Student: The target is a methyltransferase domain-containing protein from Oomycota.

Target sequence: MATSRSRVRQLVLEAARARAHAALTLQGEQGNSELFAPFSPSPVAVIDAVWRKLEEKQVQLTPGDLLVDLGCGDGRWLVSGVQRFGCNAFGVELDENLVKRARDQVTQQNLQLQIRVDQGDVMLADISDAKLVIVYAFAESLAGIAERLQMQLKGDASVLSIGKWVGSWRRAFKI

Starting binder: NNKPRIFVFIDGKLFEYRKGAKEIREEIKEELKKSFTEEEILEMAFKYAEKEELTQDEFEQFEMLLEILESQ

Predicted structure:
Amino acid sequence: MATSRSRVRQLVLEAARARAHAALTLQGEQGNSELFAPFSPSPVAVIDAVWRKLEEKQVQLTPGDLLVDLGCGDGRWLVSGVQRFGCNAFGVELDENLVKRARDQVTQQNLQLQIRVDQGDVMLADISDAKLVIVYAFAESLAGIAERLQMQLKGDASVLSIGKWVGSWRRAFKI
Amino acid sequence: NNKPRIFVFIDGKLFEYRKGAKEIREEIKEELKKSFTEEEILEMAFKYAEKEELTQDEFEQFEMLLEILESQ
């Protein structure tokens, strides 16, 4: 009973660590842009909930402030933030098609004077004037990224990492 | 003197990163144990083990799943 189950776990762990070690080696040679997880759009209801929770923590933006989204996808966080706070916004995205979608959305909302979207490597973006920076990583990855971001940001700035959770995992794993 | 505040938003909860990465990791593992059965966690771990490559985030997620399985 326990021996059978323990053996299965050991085989999974052994195979998994071997594959993970190989994957990390390949990733370390490809560059840093893959440190920011693949595009996974946040539902609008999630975005609105995040704004409310940040405001409860006294994190708010005003028209003179800059919102930055590193890996901005189709630009929904940029548009939502500017519409809510009246701030300026800057997005960086590597995927050419997502950049086009984001720029189209900005134009459709008549926000081209407040929002800029650049195609590029998020690790090369200049974020020094940001009041809030959005990134897409889990807490372990955030620790290394957070130290870099803290060195580039003013002390009154904030960083928000958006993680994936239960619903995304159920869909990804069909469970 | 002042440092930027860091927040992590996962599954409807906002965490402020004053607790350190290890403590946030433990909170995430507890939420996974609440949300998934041991069999589901094992299945997720197998699906990661079957992938030819893992991103850094997938590796972190996979290691978390293994830690949960080892503690059971």
């Amino acid at each position: 009973m326990a021996t059978s189950r323990s053996r299965v776990r050991q085989l999974v762990l052994e195979a998994a660590r071997a594959r993970a070690h190989a994957a990390l080696t390949l990733q370390g040679e490809q560059g840093n842009s893959e440190l920011f997880a693949p595009f996974s759009p946040s539902p609008v209801a999630v975005i609105d909930a995040v704004w409310r929770k940040l405001e409860e923590k006294q994190v708010q933006l005003t028209p003179g402030d800059l919102l930055v989204d590193l890996g901005c996808g189709d630009g929904r966080w940029l548009v939502s933030g500017v519409q809510r706070f009246g701030c300026n916004a800057f997005g960086v995205e590597l995927d050419e098609n997502l950049v086009k979608r984001a720029r189209d959305q900005v134009t459709q909302q008549n926000l081209q004077l407040q929002i800029r979207v650049d195609q590029g490597d998020v690790m090369l973006a200049d974020i020094s004037d940001a009041k809030l920076v959005i990134v897409y990583a889990f807490a372990e990855s955030l620790a290394g990224i957070a130290e870099r971001l803290q060195m580039q940001l003013k002390g009154d700035a904030s960083v928000l990492s958006i993680g994936k959770w239960v619903g995304s995992w159920r869909r990804a794993f069909k469970i | 003197n002042n440092k930027p505040r860091i927040f992590v938003f996962i599954d409807g909860k906002l965490f402020e990163y004053r607790k350190g990465a290890k403590e946030i990791r433990e909170e995430i593992k507890e939420e996974l144990k609440k949300s998934f059965t041991e069999e589901e966690i094992l299945e997720m771990a197998f699906k990661y083990a079957e992938k030819e490559e893992l991103t850094q985030d997938e590796f972190e997620q996979f290691e978390m799943l293994l830690e949960i399985l080892e503690s059971q």

All structures and outcomes here are computed predictions, untested by experiment.

What happens with D11Y+E23G+E63M? The binder's loop residue D11 grazes target V166, while E23 and E63 make no steady contact.

Tutor: The modelled interaction gets stronger, and this becomes the parent sequence. The binder shifts, and Y11 lies against target W169 and F173, while G23 and M63 make no lasting contact. An aromatic ring plausibly suits that patch better than a carboxylate, but the three mutations share the credit.

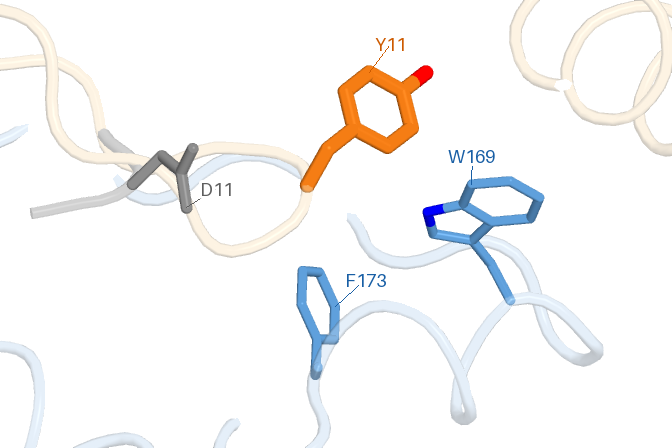
D11Y near target W169 and F173, with the old binder overlaid on the new pose, the old side chain gray, the new one orange and target residues blue. The close-ups each come from a single predicted structure, whose polar contacts are dashed; the text follows the consensus of the predictions, so the two can differ.

Student: And E50K+F62L? Binder E50 brushes target R19, and F62 rests on target V12 and A16.

Tutor: The pair is predicted to be tolerated, without a gain, so the parent stays. K50 still brushes R19, and L62 keeps only A16. A new salt bridge from binder R25 to target E140 may offset the lost packing.

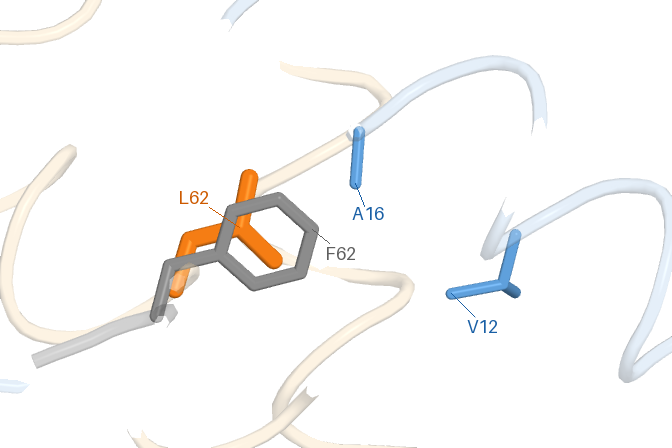
F62L with target V12 and A16.

Student: What about P4Y+E53M+L69V? Binder P4 sits against target Q150 and L153, E53 grazes target R19, and L69 packs against target R9 and hydrogen-bonds to it through its backbone.

Tutor: This is predicted to be very damaging. No reliable pose emerges, so there are no new contacts to interpret and no mutation can be singled out.

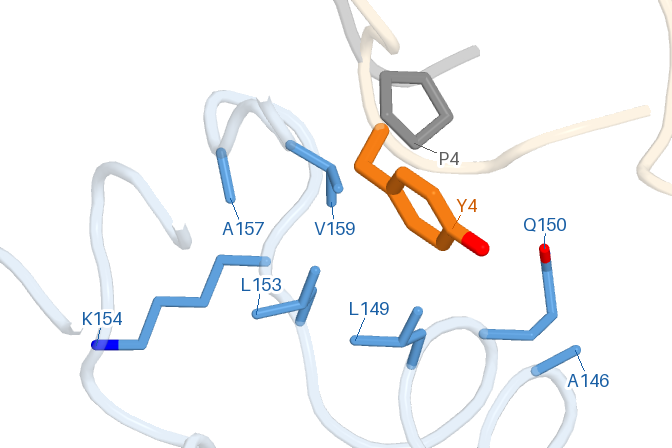
P4Y amid target residues including Q150 and L153.

Student: How does E43W do? E43, in the binder's second helix, has no stable contact with the target.

Tutor: It is expected to help and is carried forward. W43 makes no steady contact either, and binder L66 loses target L13, so the contacts don't explain the gain.

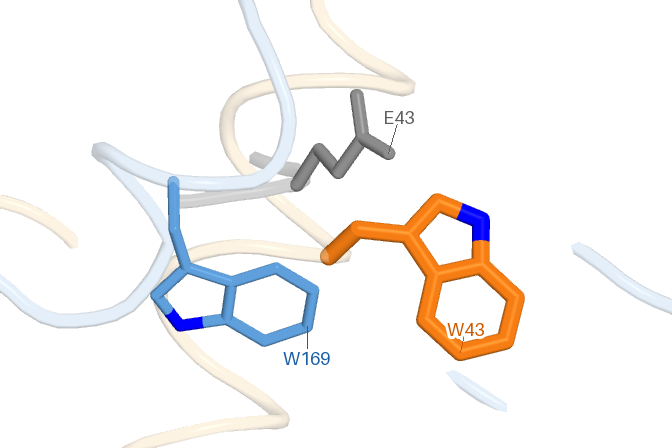
E43W with target W169.

Student: What of I10F? I10, in the binder's first strand, touches target F138 and G163.

Tutor: It is predicted to impair binding. F10 keeps F138 but loses G163, and binder T55 leaves target P38. The ring may fit less well than isoleucine beside the target's backbone.

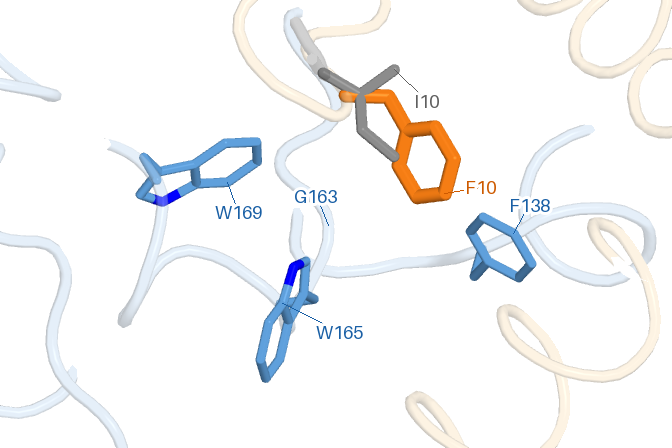
I10F with target F138, G163, W165 and W169.

Student: And I28V+E38D+K47R? Binder I28 leans on target F138, E38 forms a salt bridge with target R9, and K47 skims target V166 and W169.

Tutor: The modelled interaction gets weaker. V28 retains F138, and R47 packs against target P38 and V166, but D38 loses the salt bridge. Aspartate may be too short to reach, although any of the three could contribute.

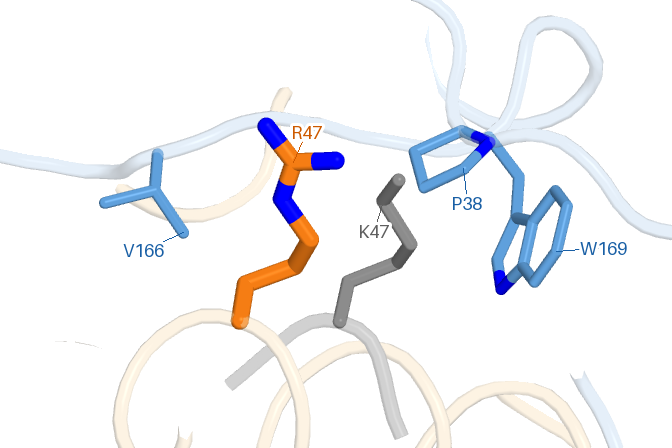
K47R with target P38, V166 and W169.

Student: What does Y11W+K47R do? In the current parent, binder Y11 lies on target W165, and K47 only skims V166 and W169.

Tutor: It is expected to hurt. W11 stays on W165, and R47 has no steady partner. The larger ring gains no new contact, but since K47R appears in both this setback and the previous one, I can't blame tryptophan alone.

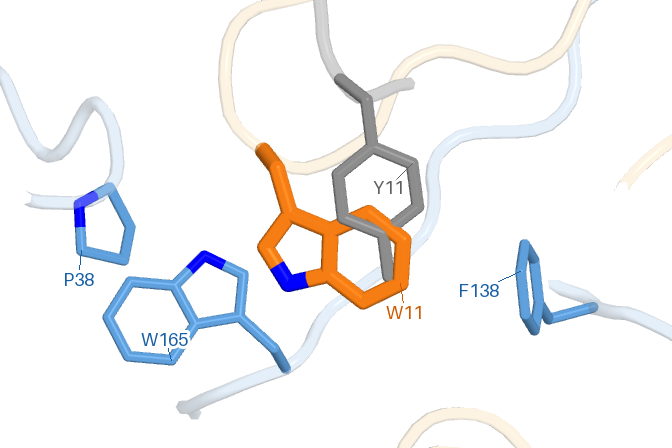
Y11W with target P38, F138 and W165.

Student: What about A21Q? A21, in the binder's first helix, makes no steady target contact.

Tutor: It is predicted to be harmful. Q21 finds no partner, and the pose shifts. Some contacts form elsewhere, but binder E38 and L42 lose target R9, and F46 loses target V12. Perhaps a larger side chain here disturbs how the helices settle.

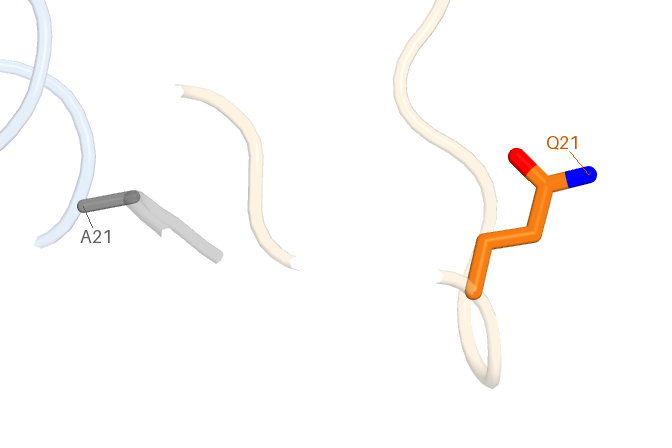
A21Q, with no target residue close enough to draw.

Student: And A45D+E53K? Binder A45 lightly touches target V12, and E53 lightly touches target R19.

Tutor: The modelled interaction gets much weaker. Neither new residue holds a contact, and the binder moves, losing its E38 salt bridge to target R9. Aspartate beside a hydrophobic valine and lysine near an arginine could both be unfavorable.

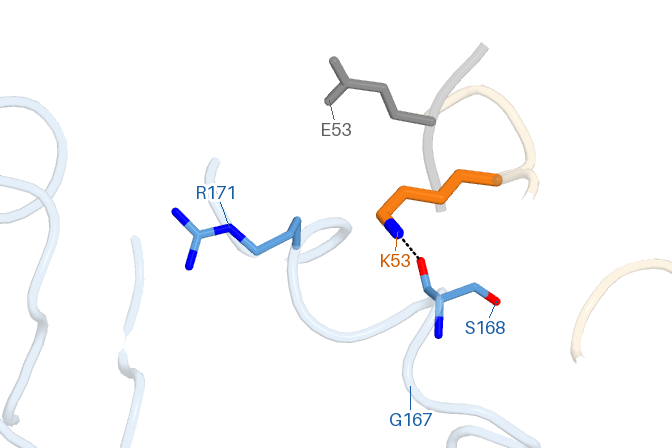
E53K with target G167, S168 and R171.

Student: How about L42A+Q56K? Binder L42 packs against target R5 and R9, and Q56 grazes target Q27.

Tutor: The pair is predicted to improve binding and joins the parent sequence. A42 just brushes target V12, and K56 brushes target E34 and S141. Less bulk may let the helix settle, or lysine may benefit from acidic E34, but such light contacts don't decide it.

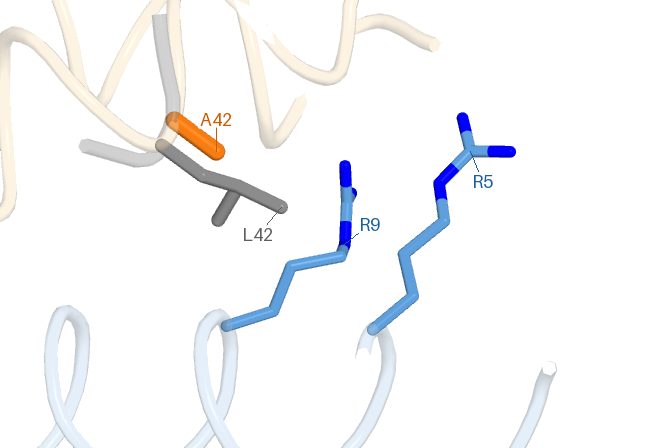
L42A with target R5 and R9.

Student: What happens with A21V+E38Q+E50H? Binder A21 now nestles against target A139 and E140, E38 pairs with target R9, and E50 brushes target R19.

Tutor: It is expected to hurt badly. V21 and H50 have no steady contacts, and Q38 trades the salt bridge for a hydrogen bond. Binder Y17 also comes off target L142, A143 and A146. Extra bulk at 21 and lost charge at 38 are both plausible causes.

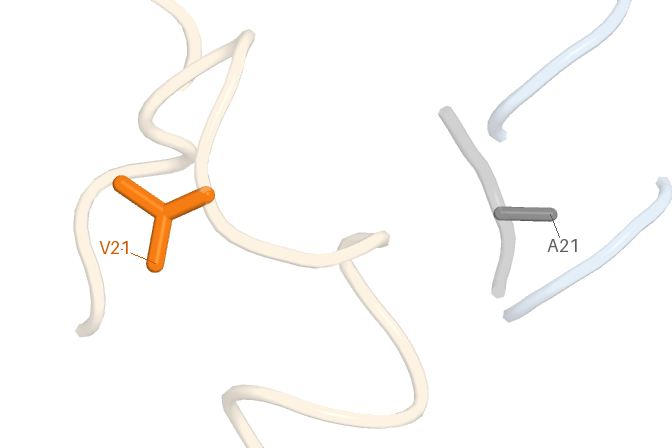
A21V, with no target residue within drawing range.

Student: And W43E+M44I+E60Q? Binder W43 has no steady partner, and M44 rests on target W169. E60 packs against target F138 and E140, hydrogen-bonding to the latter's backbone despite their like charges.

Tutor: This is predicted to be damaging. E43 remains without a partner, I44 touches target F173 instead, and Q60 keeps only F138. Removing the repulsion also costs a hydrogen bond, but reversing the helpful E43W could account for the decline too.

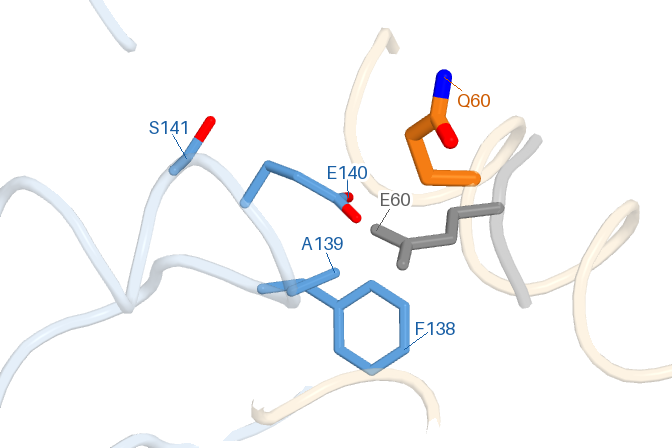
E60Q with target F138, A139, E140 and S141.

Student: What about E40Q+D57E? Binder E40 forms a salt bridge with target R171. D57 packs against target A137 and F138 and hydrogen-bonds to S141 and the F138 backbone.

Tutor: It is predicted to impair binding severely. Q40 merely grazes target A172, and E57 skims target Y136, A137 and F138 without those hydrogen bonds. Both sites lose polar interactions, so either might be responsible.

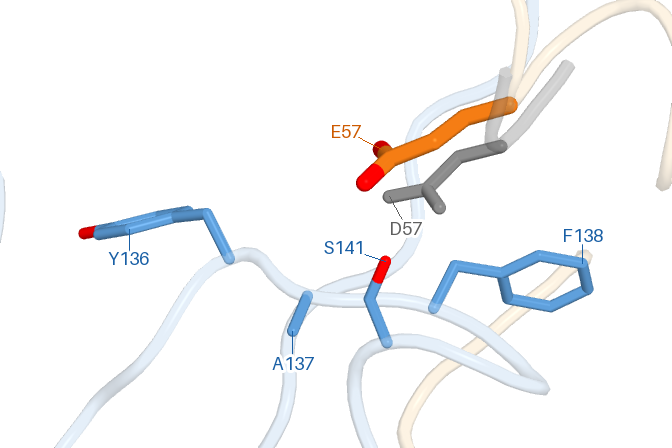
D57E with target Y136, A137, F138 and S141.

Student: What does E40Y do on its own, replacing the binder's partner for target R171?

Tutor: The modelled interaction weakens greatly. Y40 lies against target P38, the pose shifts, and binder P4, I6 and I10 all lose contacts. The new packing apparently can't replace the charge pair.

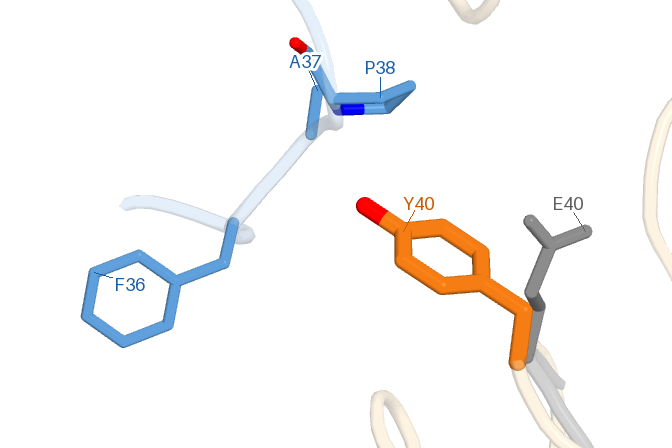
E40Y with target F36, A37 and P38.

Student: And E40Q alone, with a side chain about the size of the glutamate that meets target R171?

Tutor: It is predicted to be very harmful. Q40 has no lasting contact, and binder I6 loses target L142 and V159. With the shape nearly unchanged, the negative charge is probably what matters. This mutation suffices for a large drop, leaving the cost of D57E unknown.

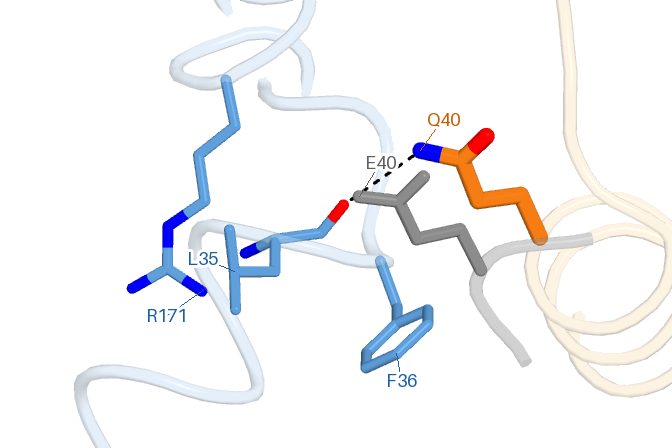
E40Q with target L35, F36 and R171.

Student: How does N2S+A21N+Y48F fare? Binder N2 grazes target G155, A21 sits against target A139 and E140, and Y48 grazes target R19.

Tutor: It is expected to hurt a great deal. S2 still grazes G155, F48 brushes target K164 and V166, and N21 loses both of alanine's contacts. That fits a preference for a small residue at 21, though only A21Q examines the position alone.

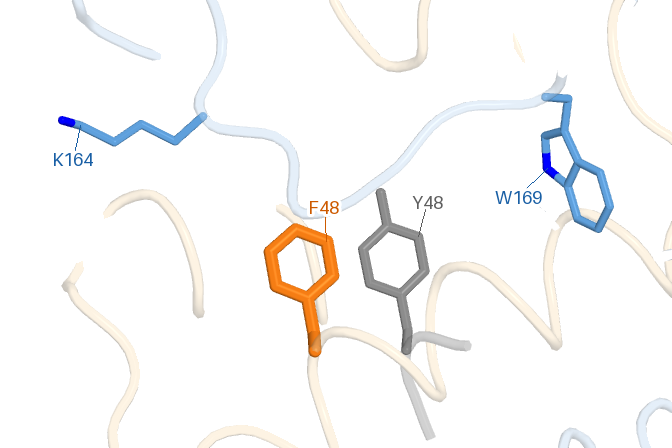
Y48F with target K164 and W169.

Student: And D57S+L66I? Binder D57 hydrogen-bonds to target S141 and the F138 backbone, and L66 touches target A16.

Tutor: The pair is predicted to be highly damaging. S57 hydrogen-bonds to the backbone of target Y136 instead, while I66 reaches target V12, L13 and A16. Binder I6 again loses target L142 and V159. Aspartate's length and charge may suit its site especially well, but neither replacement at 57 appears alone.

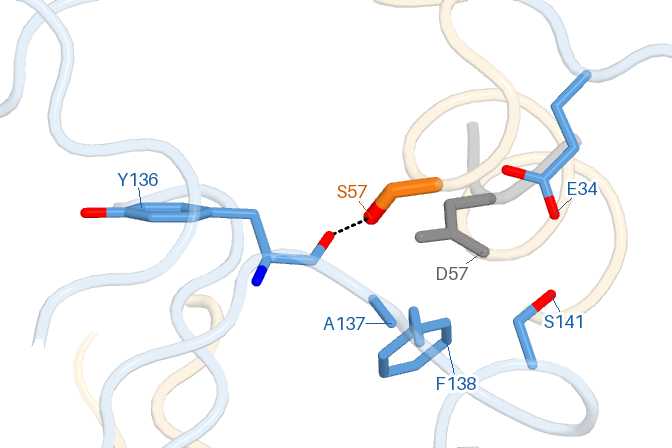
D57S with target E34, Y136, A137, F138 and S141.

Student: Which design comes out best?

Tutor: The parent carrying D11Y+E23G+L42A+E43W+Q56K+E63M. Its predicted binding is far better than the starting binder's, and its interface is modelled with confidence.

Its sequence is: NNKPRIFVFIYGKLFEYRKGAKGIREEIKEELKKSFTEEEIAWMAFKYAEKEELTKDEFEQFMMLLEILESQ

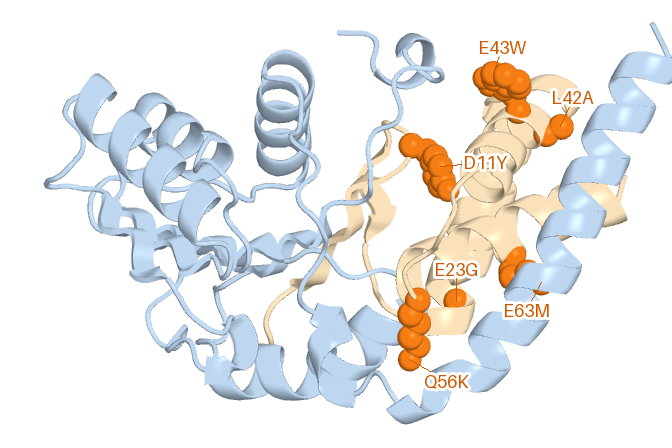
The final complex, with the target pale blue, the binder pale orange and side chains that differ from the start as orange spheres.

Student: So what does this target want from a binder?

Tutor: The predictions favor a strand that pairs with the target's own, with binder R5, F7 and F9 making backbone hydrogen bonds along target A157 to G163. Hydrophobic side chains flank it: binder I6 and Y17 against target L142 and A146, and F7, F9 and L14 across target V46 to V59. Binder I10, I28 and M64 gather around target F138, while F46, F62 and L66 cover target V12 and A16. Most of these are seen in the model without being varied alone.

Among polar positions, the clearest preference is for binder E40 opposite target R171. Binder E38 facing target R9 and D57 facing target F138 and S141 also look worth keeping, on evidence from combined mutations. The predictions favor tryptophan over glutamate at binder position 43, for unclear reasons, and Y11, A42 and K56 as parts of helpful combinations.

They argue against removing the charge at 40, enlarging A21 or putting phenylalanine at 10, and against accepting extra packing at the price of a salt bridge or well-placed hydrogen bonds.